Nanobody mutations against small ribosomal subunit protein bS6c of Florideophyceae

Target: MFLNTYEIVYILRPNTTEKVNLEIVSEYKNLIKKNGGYDICVQHRGRRHLSYNIKQYYDAIYVQMTFKGNGQMIGMIEKSMKFNEYIIRYLTTRQDKVIEPTITV

Starting nanobody, numbered sequentially: QVQLQESGGGLVQPGGSLRLSCAASGSTVSDNAMGWYRQAPGKQREPVAISPVNSPPQYAEPVKGRFTISRDNAQNKVYLQMNSLKPEDTAVYYCWLIPDDSDGPSWGQGTQVTVSS

Computed backbone of the complex, before any changes:
Amino acid sequence: MFLNTYEIVYILRPNTTEKVNLEIVSEYKNLIKKNGGYDICVQHRGRRHLSYNIKQYYDAIYVQMTFKGNGQMIGMIEKSMKFNEYIIRYLTTRQDKVIEPTITV
Amino acid sequence: QVQLQESGGGLVQPGGSLRLSCAASGSTVSDNAMGWYRQAPGKQREPVAISPVNSPPQYAEPVKGRFTISRDNAQNKVYLQMNSLKPEDTAVYYCWLIPDDSDGPSWGQGTQVTVSS
């Protein structure tokens, strides 16, 4: 059993209020914690224009979340995001192979 | 304010067994992910077992088949049954819990397990 660093970038409908945005963040943080994940960091990347429109949306609210977890947690999170009506898209990246061992100092 | 107290460590011969116990207060074990980490001298703390709230437990590869995590919701405790102990299992074992309203895990004080002839 190894815990890996995962990044999930998800985008919300542009009419999503700040209150709803924070509730969604809380929901996914809680799901991670209930499954033993930790080191959860959430970065609100703000509203951005989409390179193409999706169902009449020309922009979206971007949220970046990183945490320590495993593939089972990712499966549960992605299933939940698939059924969340506020989430237009999501993309998960595992970053355990991103760390370059070369340190210049 | 979650408090965790481990017990059950000690000296045991290779091939022996120990049962570690973790008593929780300030949080309910049935509602939270819990687990065990260990730290050998001079090494980083490493995961041993994770017990999610509503999913089967997960184990580190070196302990699969030998260690079993379990819960006693009535006594608000979690256990680690350690069988077929090896010298490389020697470490301080820490219980942890991730509280609902915290940014990270709460840790116990640790219990020493020493496996030696």
């Amino acid at each position: 059993m190894f815990l890996n660093t995962y990044e999930i970038v998800y985008i919300l409908r542009p009419n999503t209020t700040e209150k709803v945005n924070l509730e969604i963040v809380s929901e996914y943080k809680n799901l991670i914690k209930k499954n033993g994940g930790y080191d959860i960091c959430v970065q609100h990347r703000g509203r951005r224009h989409l390179s193409y429109n999706i169902k009449q949306y020309y922009d979206a609210i971007y949220v970046q979340m990183t945490f320590k977890g495993n593939g089972q947690m990712i499966g549960m999170i992605e299933k939940s995001m698939k059924f969340n009506e506020y989430i237009i898209r999501y993309l998960t990246t595992r970053q355990d192979k991103v760390i370059e061992p070369t340190i210049t100092v | 304010q979650v408090q965790l107290q481990e017990s059950g460590g000690g000296l045991v011969q290779p091939g022996g067994s120990l049962r570690l116990s973790c008593a929780a207060s300030g949080s309910t074990v049935s509602d939270n992910a819990m687990g065990w980490y260990r730290q050998a001298p001079g090494k980083q703390r490493e995961p041993v077992a994770i017990s999610p709230v509503n999913s089967p437990p997960q184990y580190a590869e070196p302990v699969k088949g030998r260690f079993t995590i379990s819960r006693d919701n009535a006594q608000n405790k979690v256990y680690l049954q350690m069988n077929s102990l090896k010298p490389e299992d020697t470490a301080v074992y820490y219980c942890w819990l991730i509280p609902d309203d915290s940014d990270g895990p709460s840790w116990g004080q640790g219990t020493q397990v020493t496996v030696s002839s």

All structures and binding effects described here were predicted from computer models of the complex, not measured.

1. The first trial was D31->R in CDR1, where the aspartate made a backbone hydrogen bond to target K34. Predicted binding was essentially unchanged, and the starting design remained the incumbent. Arginine made the same bond, which probably explains why reversing the charge mattered so little.

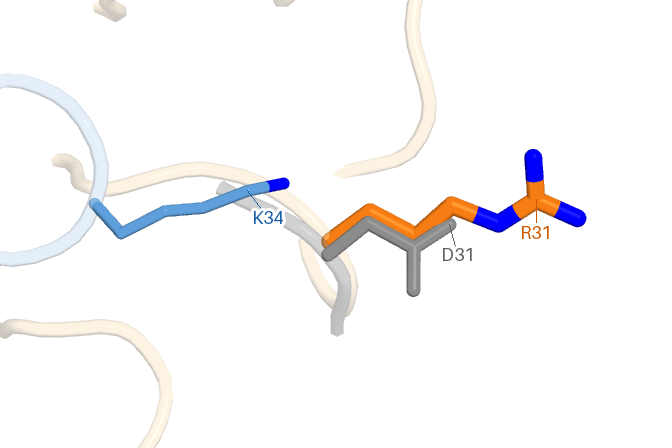
D31->R beside target K34, with the old side chain in gray, the new one in orange and target residues in blue. Dashes in these pictures mark polar contacts in a single prediction; some don't hold up in repeat predictions, and the text doesn't count them.

2. S55->P in CDR2 was paired with P99->N in CDR3. The serine had grazed target N35 and M76, and the proline target K33. The modelled interface was no better or worse, so neither mutation was kept. P55 had no steady contact and N99 stayed marginal, while binder Q58 and I98 gained packing on target Q72 and Y38, respectively.

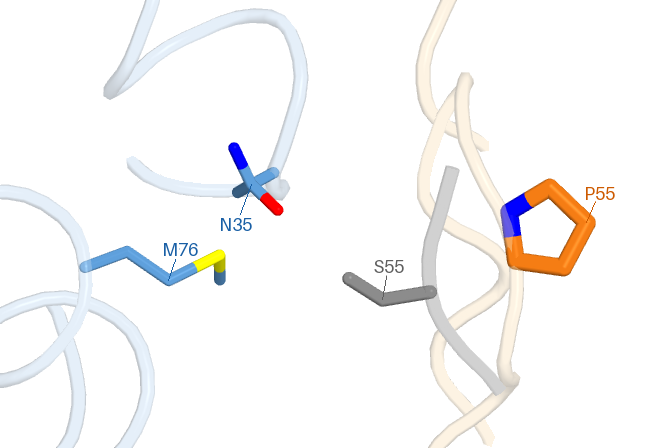
S55->P with target N35 and M76.

3. G104->H added a side chain at a CDR3 position with no steady target contact. This design was predicted to bind more tightly and became the incumbent. The histidine packed on target D39 and hydrogen-bonded to it, a natural pairing of imidazole and carboxylate. Binder D103 also gained packing on target K29 and I40, and I98 on target Y38, suggesting that the whole loop sat better.

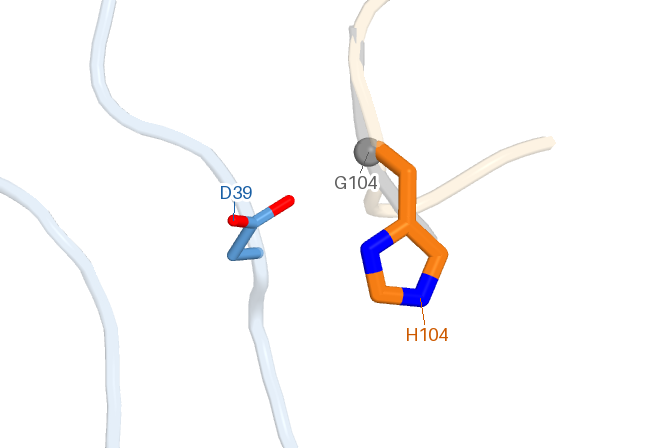
G104->H with target D39, the old binder laid onto the new pose.

4. S55->N came together with I98->V in CDR3. S55 had only brushed target N35, whereas I98 lay against target K33, G36 and Y38. The modelled interface improved, and both mutations were carried forward. The longer asparagine hydrogen-bonded to target N35, while valine kept K33 and Y38 but left G36. The new bond is a plausible cause, though neither mutation was tested alone.

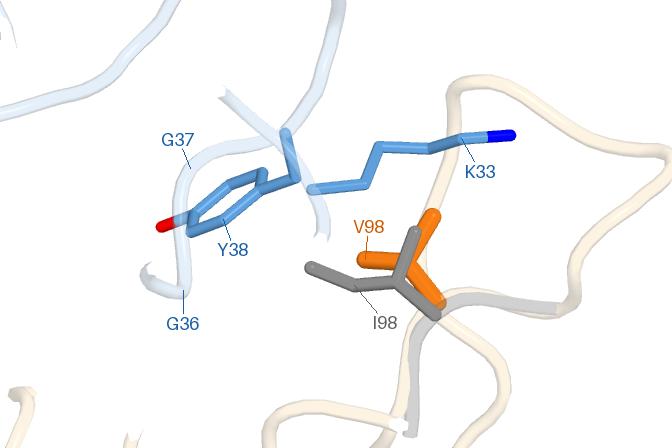
I98->V with target K33, G36, G37 and Y38.

5. I50->L in CDR2 and V98->L changed residues that rested on target F2 and L3, and on target K33 and Y38, respectively. Weaker binding was predicted, and the incumbent stood. L50 shifted to target M1, and L98 kept the valine's partners. Elsewhere, binder A33 lost its packing on target K34, and D103 lost both its packing on target K29 and its salt bridge to K33. The differently branched leucines may have nudged the loops out of place.

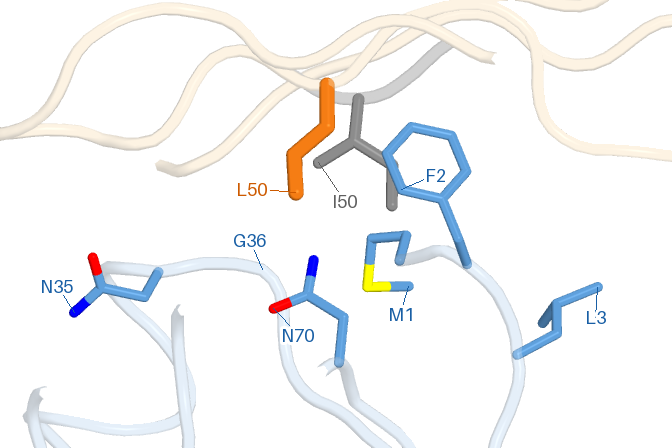
I50->L with target M1, F2, L3, N35, G36 and N70.

6. D103->G removed a CDR3 side chain from a busy position. The aspartate formed salt bridges with target K29 and K33, packed on K29 and I40, and paired its backbone with those of D39 and I40. The modelled interface deteriorated, and the mutation was dropped. Glycine kept only the backbone bond to D39, and binder S102 and H104 each lost a contact too. A new salt bridge from binder D100 to target K33 apparently could not replace a carboxylate serving both lysines.

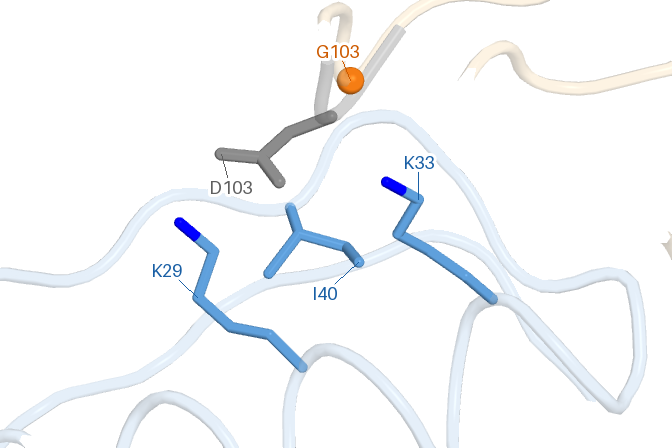
D103->G with target K29, K33 and I40.

7. S102->K altered the neighboring CDR3 residue, which had a backbone hydrogen bond to target K33. Predicted binding stayed about level, leaving the incumbent in place. Lysine preserved that bond and added no contact, so the serine hydroxyl seemed dispensable.

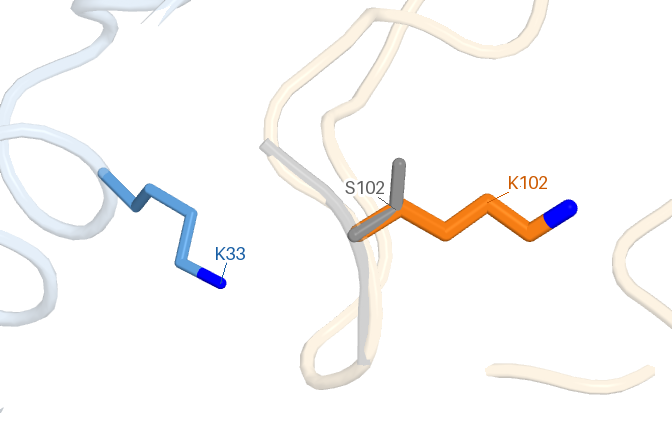
S102->K with target K33.

8. P99->L and S102->P replaced two CDR3 residues that each made a backbone hydrogen bond to target K33. The pair was predicted to bind far more weakly and was discarded. L99 only skimmed K33, and P102 had no steady contact. Binder Y37 and V98 also lost hold of target Y38, although V98 gained G36. Removing one proline and introducing another probably reshaped the loop.

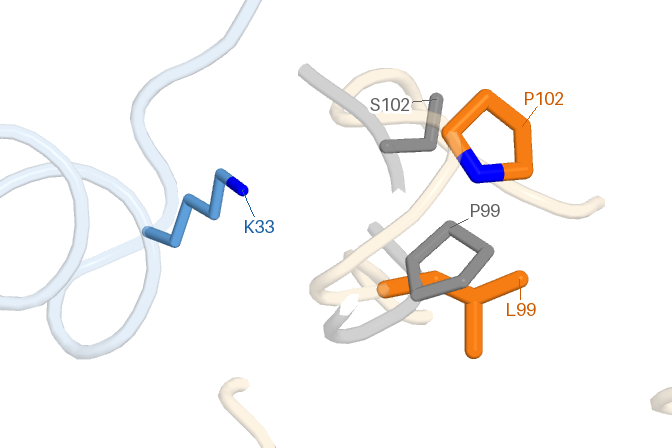
P99->L and S102->P with target K33.

9. S30->R and M34->V in CDR1 were combined with P105->A in CDR3. Of the old residues, only P105 had a steady contact, against target Y38. The modelled interface improved, and all three mutations entered the incumbent. A105 still lay on Y38, while R30 and V34 stayed off the target. Binder W107 gained packing on target Y38, V98 on G36 and P47 on M1, though P99 lost its bond to K33. Replacing the proline may have let CDR3 settle, but the CDR1 mutations could have contributed indirectly.

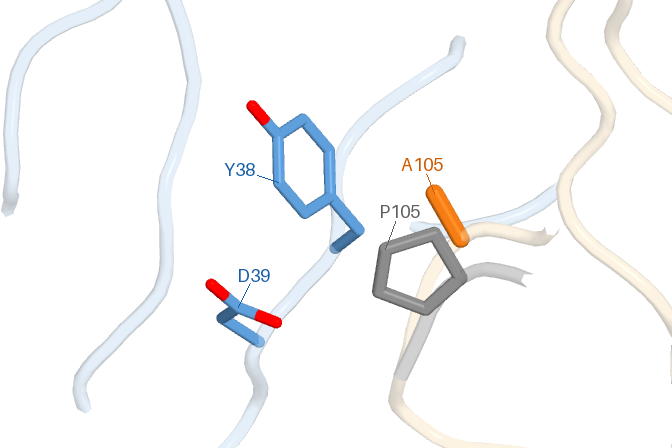
P105->A with target Y38 and D39.

10. Y59->T shortened a CDR2 residue that by then made only glancing contact with target M1. It made no appreciable difference to the modelled interface and was not adopted. Threonine had no steady contact, suggesting that the aromatic ring had contributed little.

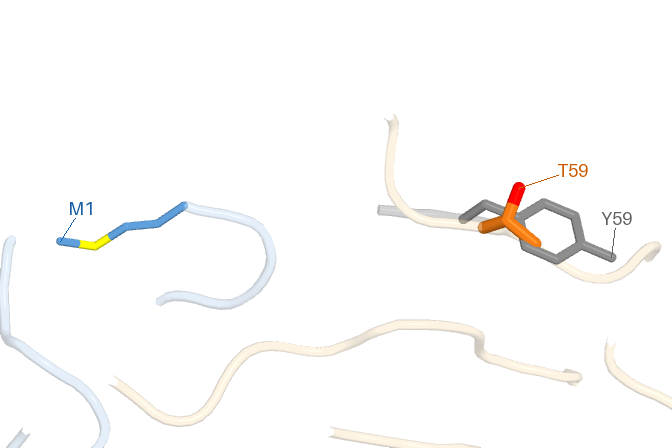
Y59->T with target M1.

11. D100->E lengthened a CDR3 residue that had a backbone hydrogen bond to target K33 and a salt bridge to target K34. The variant was predicted to bind about as tightly as the incumbent, which was retained. Glutamate kept the hydrogen bond but lost the salt bridge, so that ion pair seemed to be worth little.

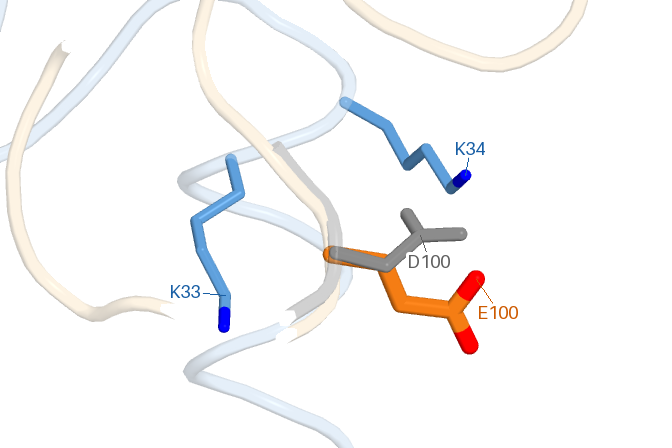
D100->E with target K33 and K34.

12. P52->H replaced a CDR2 proline nestled against target N35. The modelled interface deteriorated sharply, and the proline stayed. Histidine still packed on N35 and even hydrogen-bonded to its backbone, but binder V98 lost target G36 and W107 lost target Y38. The larger ring, or the loss of proline's rigidity, may have disturbed the fit beyond CDR2.

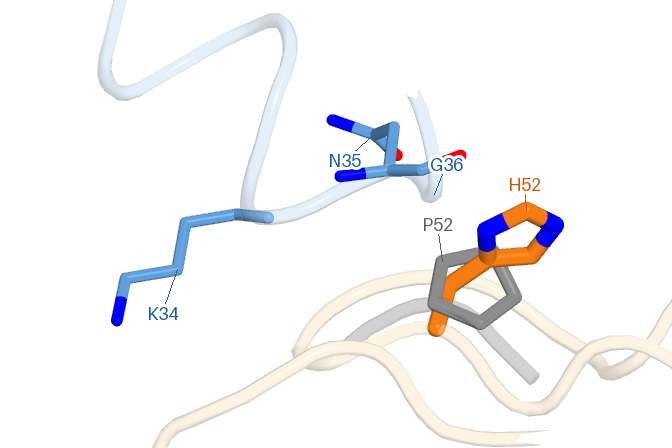
P52->H with target K34, N35 and G36.

13. A33->V enlarged a CDR1 residue whose methyl group sat against target K34. Much weaker binding was predicted, and the mutation was rejected. The complex could not be modelled with confidence, leaving no new contacts to interpret. Most likely there was no room for a branched side chain.

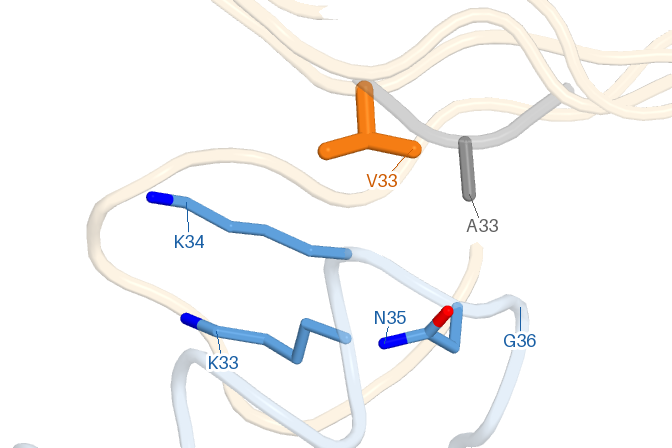
A33->V with target K33, K34, N35 and G36.

14. N55->S and V98->I reversed the mutations of trial 4. N55 had been hydrogen-bonded to target N35, and V98 had packed on target K33, G36 and Y38. The modelled interface deteriorated, so the incumbent held. Serine merely grazed target N35 and M76, and although isoleucine kept all three partners, binder W107 came off target Y38. This supported the N55 and V98 pair without separating their effects.

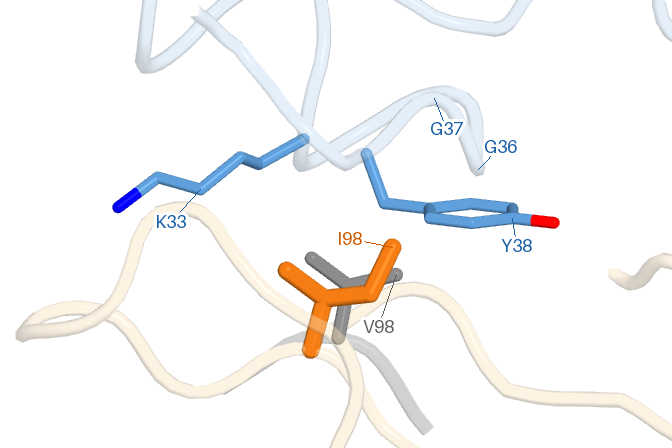
V98->I with target K33, G36, G37 and Y38.

15. S102->E put an acid at a position whose contact was the backbone bond to target K33. This variant was predicted to bind more weakly and was set aside. The bond survived, but binder V98 lost target G36 and D100 lost its salt bridge to target K34. Since lysine had been tolerated here, length was an unlikely cause; another negative charge among binder D100, D101 and D103 may have unsettled the loop.

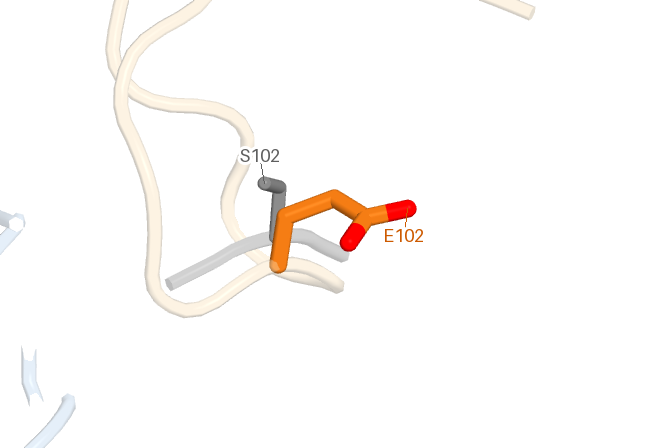
S102->E, with no target residue close enough to be drawn.

16. W96->F, V98->F and H104->Y changed three CDR3 residues. W96 had rested on target G36, V98 on target K33, G36 and Y38, and H104 had packed on and hydrogen-bonded to target D39. Predicted binding fell steeply, and none of the mutations was kept. No reliable binding pose emerged. Crowding by F98 or loss of the histidine's bond could explain this, but the causes could not be separated.

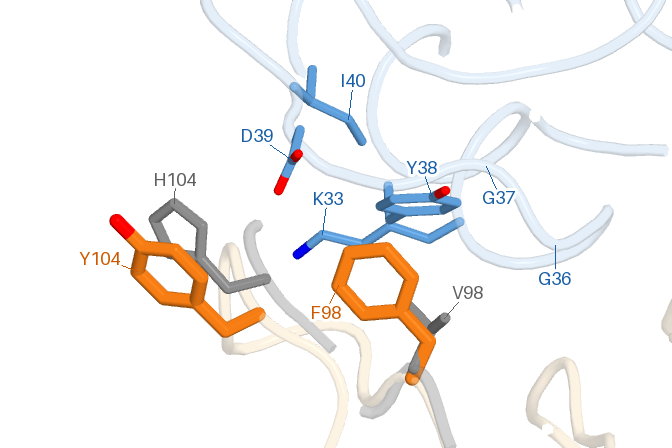
V98->F and H104->Y with target K33, G36, G37, Y38, D39 and I40.

17. V98->T and A105->L altered two residues that shared target Y38, with V98 also touching target K33 and G36. The modelled interface deteriorated, and the incumbent remained. Threonine packed on K33 and hydrogen-bonded to its backbone but left G36 and Y38, and binder P99 regained its own bond to K33. L105 stayed on Y38, while binder W107 lost it. The added hydrogen bonds apparently did not repay the lost nonpolar packing around the tyrosine.

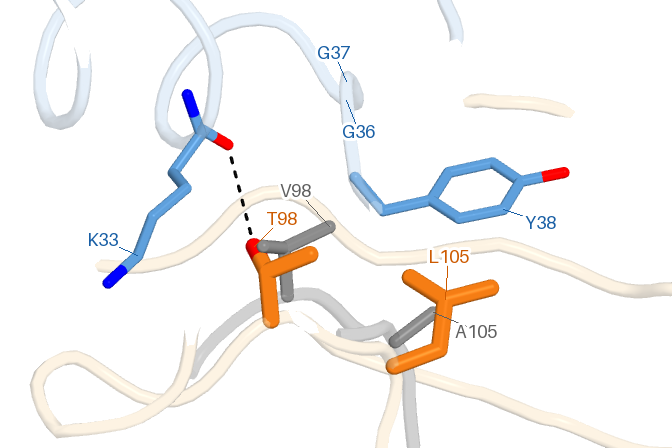
V98->T and A105->L with target K33, G36, G37 and Y38.

18. W96->Q swapped the CDR3 indole lying on target G36 for a smaller, polar side chain. The design was predicted to bind more tightly and became the incumbent. Glutamine only lightly touched target G36 and Y38, and binder D100 lost its salt bridge to target K34. These contacts do not explain the gain, though relief of crowding is possible.

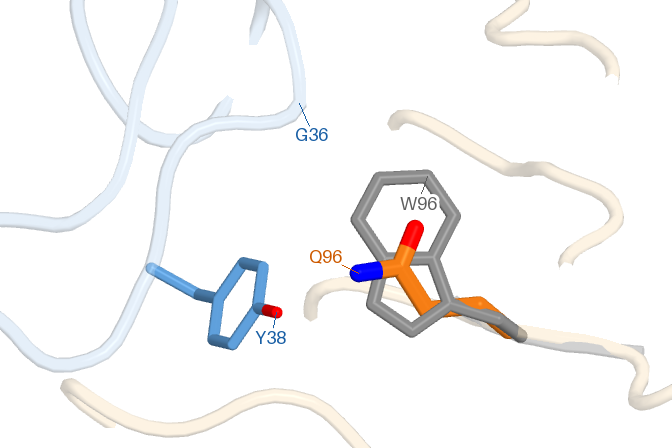
W96->Q with target G36 and Y38.

The design from trial 18 was the best overall, carrying S30->R, M34->V, S55->N, W96->Q, I98->V, G104->H and P105->A. It had a confidently modelled interface and was predicted to bind far more tightly than the starting nanobody.

Final sequence: QVQLQESGGGLVQPGGSLRLSCAASGSTVRDNAVGWYRQAPGKQREPVAISPVNNPPQYAEPVKGRFTISRDNAQNKVYLQMNSLKPEDTAVYYCQLVPDDSDHASWGQGTQVTVSS

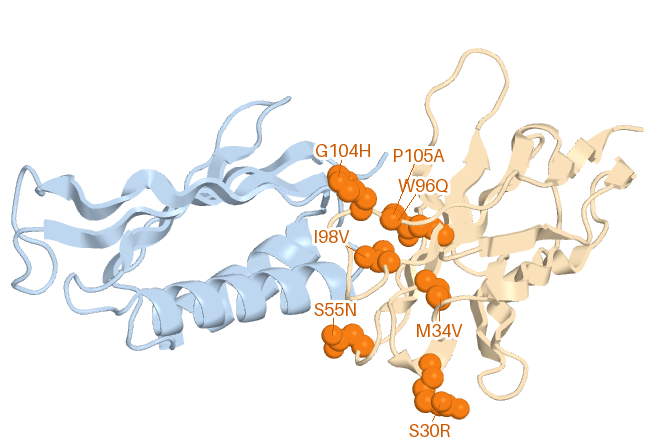
The whole final complex, with the target in pale blue, the binder in pale orange and side chains that differ from the start as orange spheres.

Against this target, the predictions favor a binder that fits closely along the helix carrying K29 and K33 to N35, and along the following loop from G36 to I40. In CDR3, they favor aspartate at 103 for target K29 and K33, histidine at 104 for target D39, and glutamine over tryptophan at 96. Compact nonpolar residues at 98 and 105 appeared to suit the surface around target G36 and Y38, with framework W107 also on the tyrosine, although neither position was varied alone.

In the other loops, the models favor a small A33 against target K34, and P52 and N55 at target N35, the asparagine having been tested only alongside V98. The final interface also drew on binder V53 at target K34, Q58 at target N70 and Q72, and framework Y37 and P47 at the target's N-terminus, none of which was mutated.

Binder positions 31, 59 and 100 tolerated the substitutions tried, as did 102 with lysine. The predictions argue against added bulk at 33 or 52, glycine at 103, glutamate at 102, and moving the CDR3 proline from 99 to 102. They also disfavored the combinations that made residue 98 larger or polar, and a new hydrogen bond did not help when packing was lost elsewhere.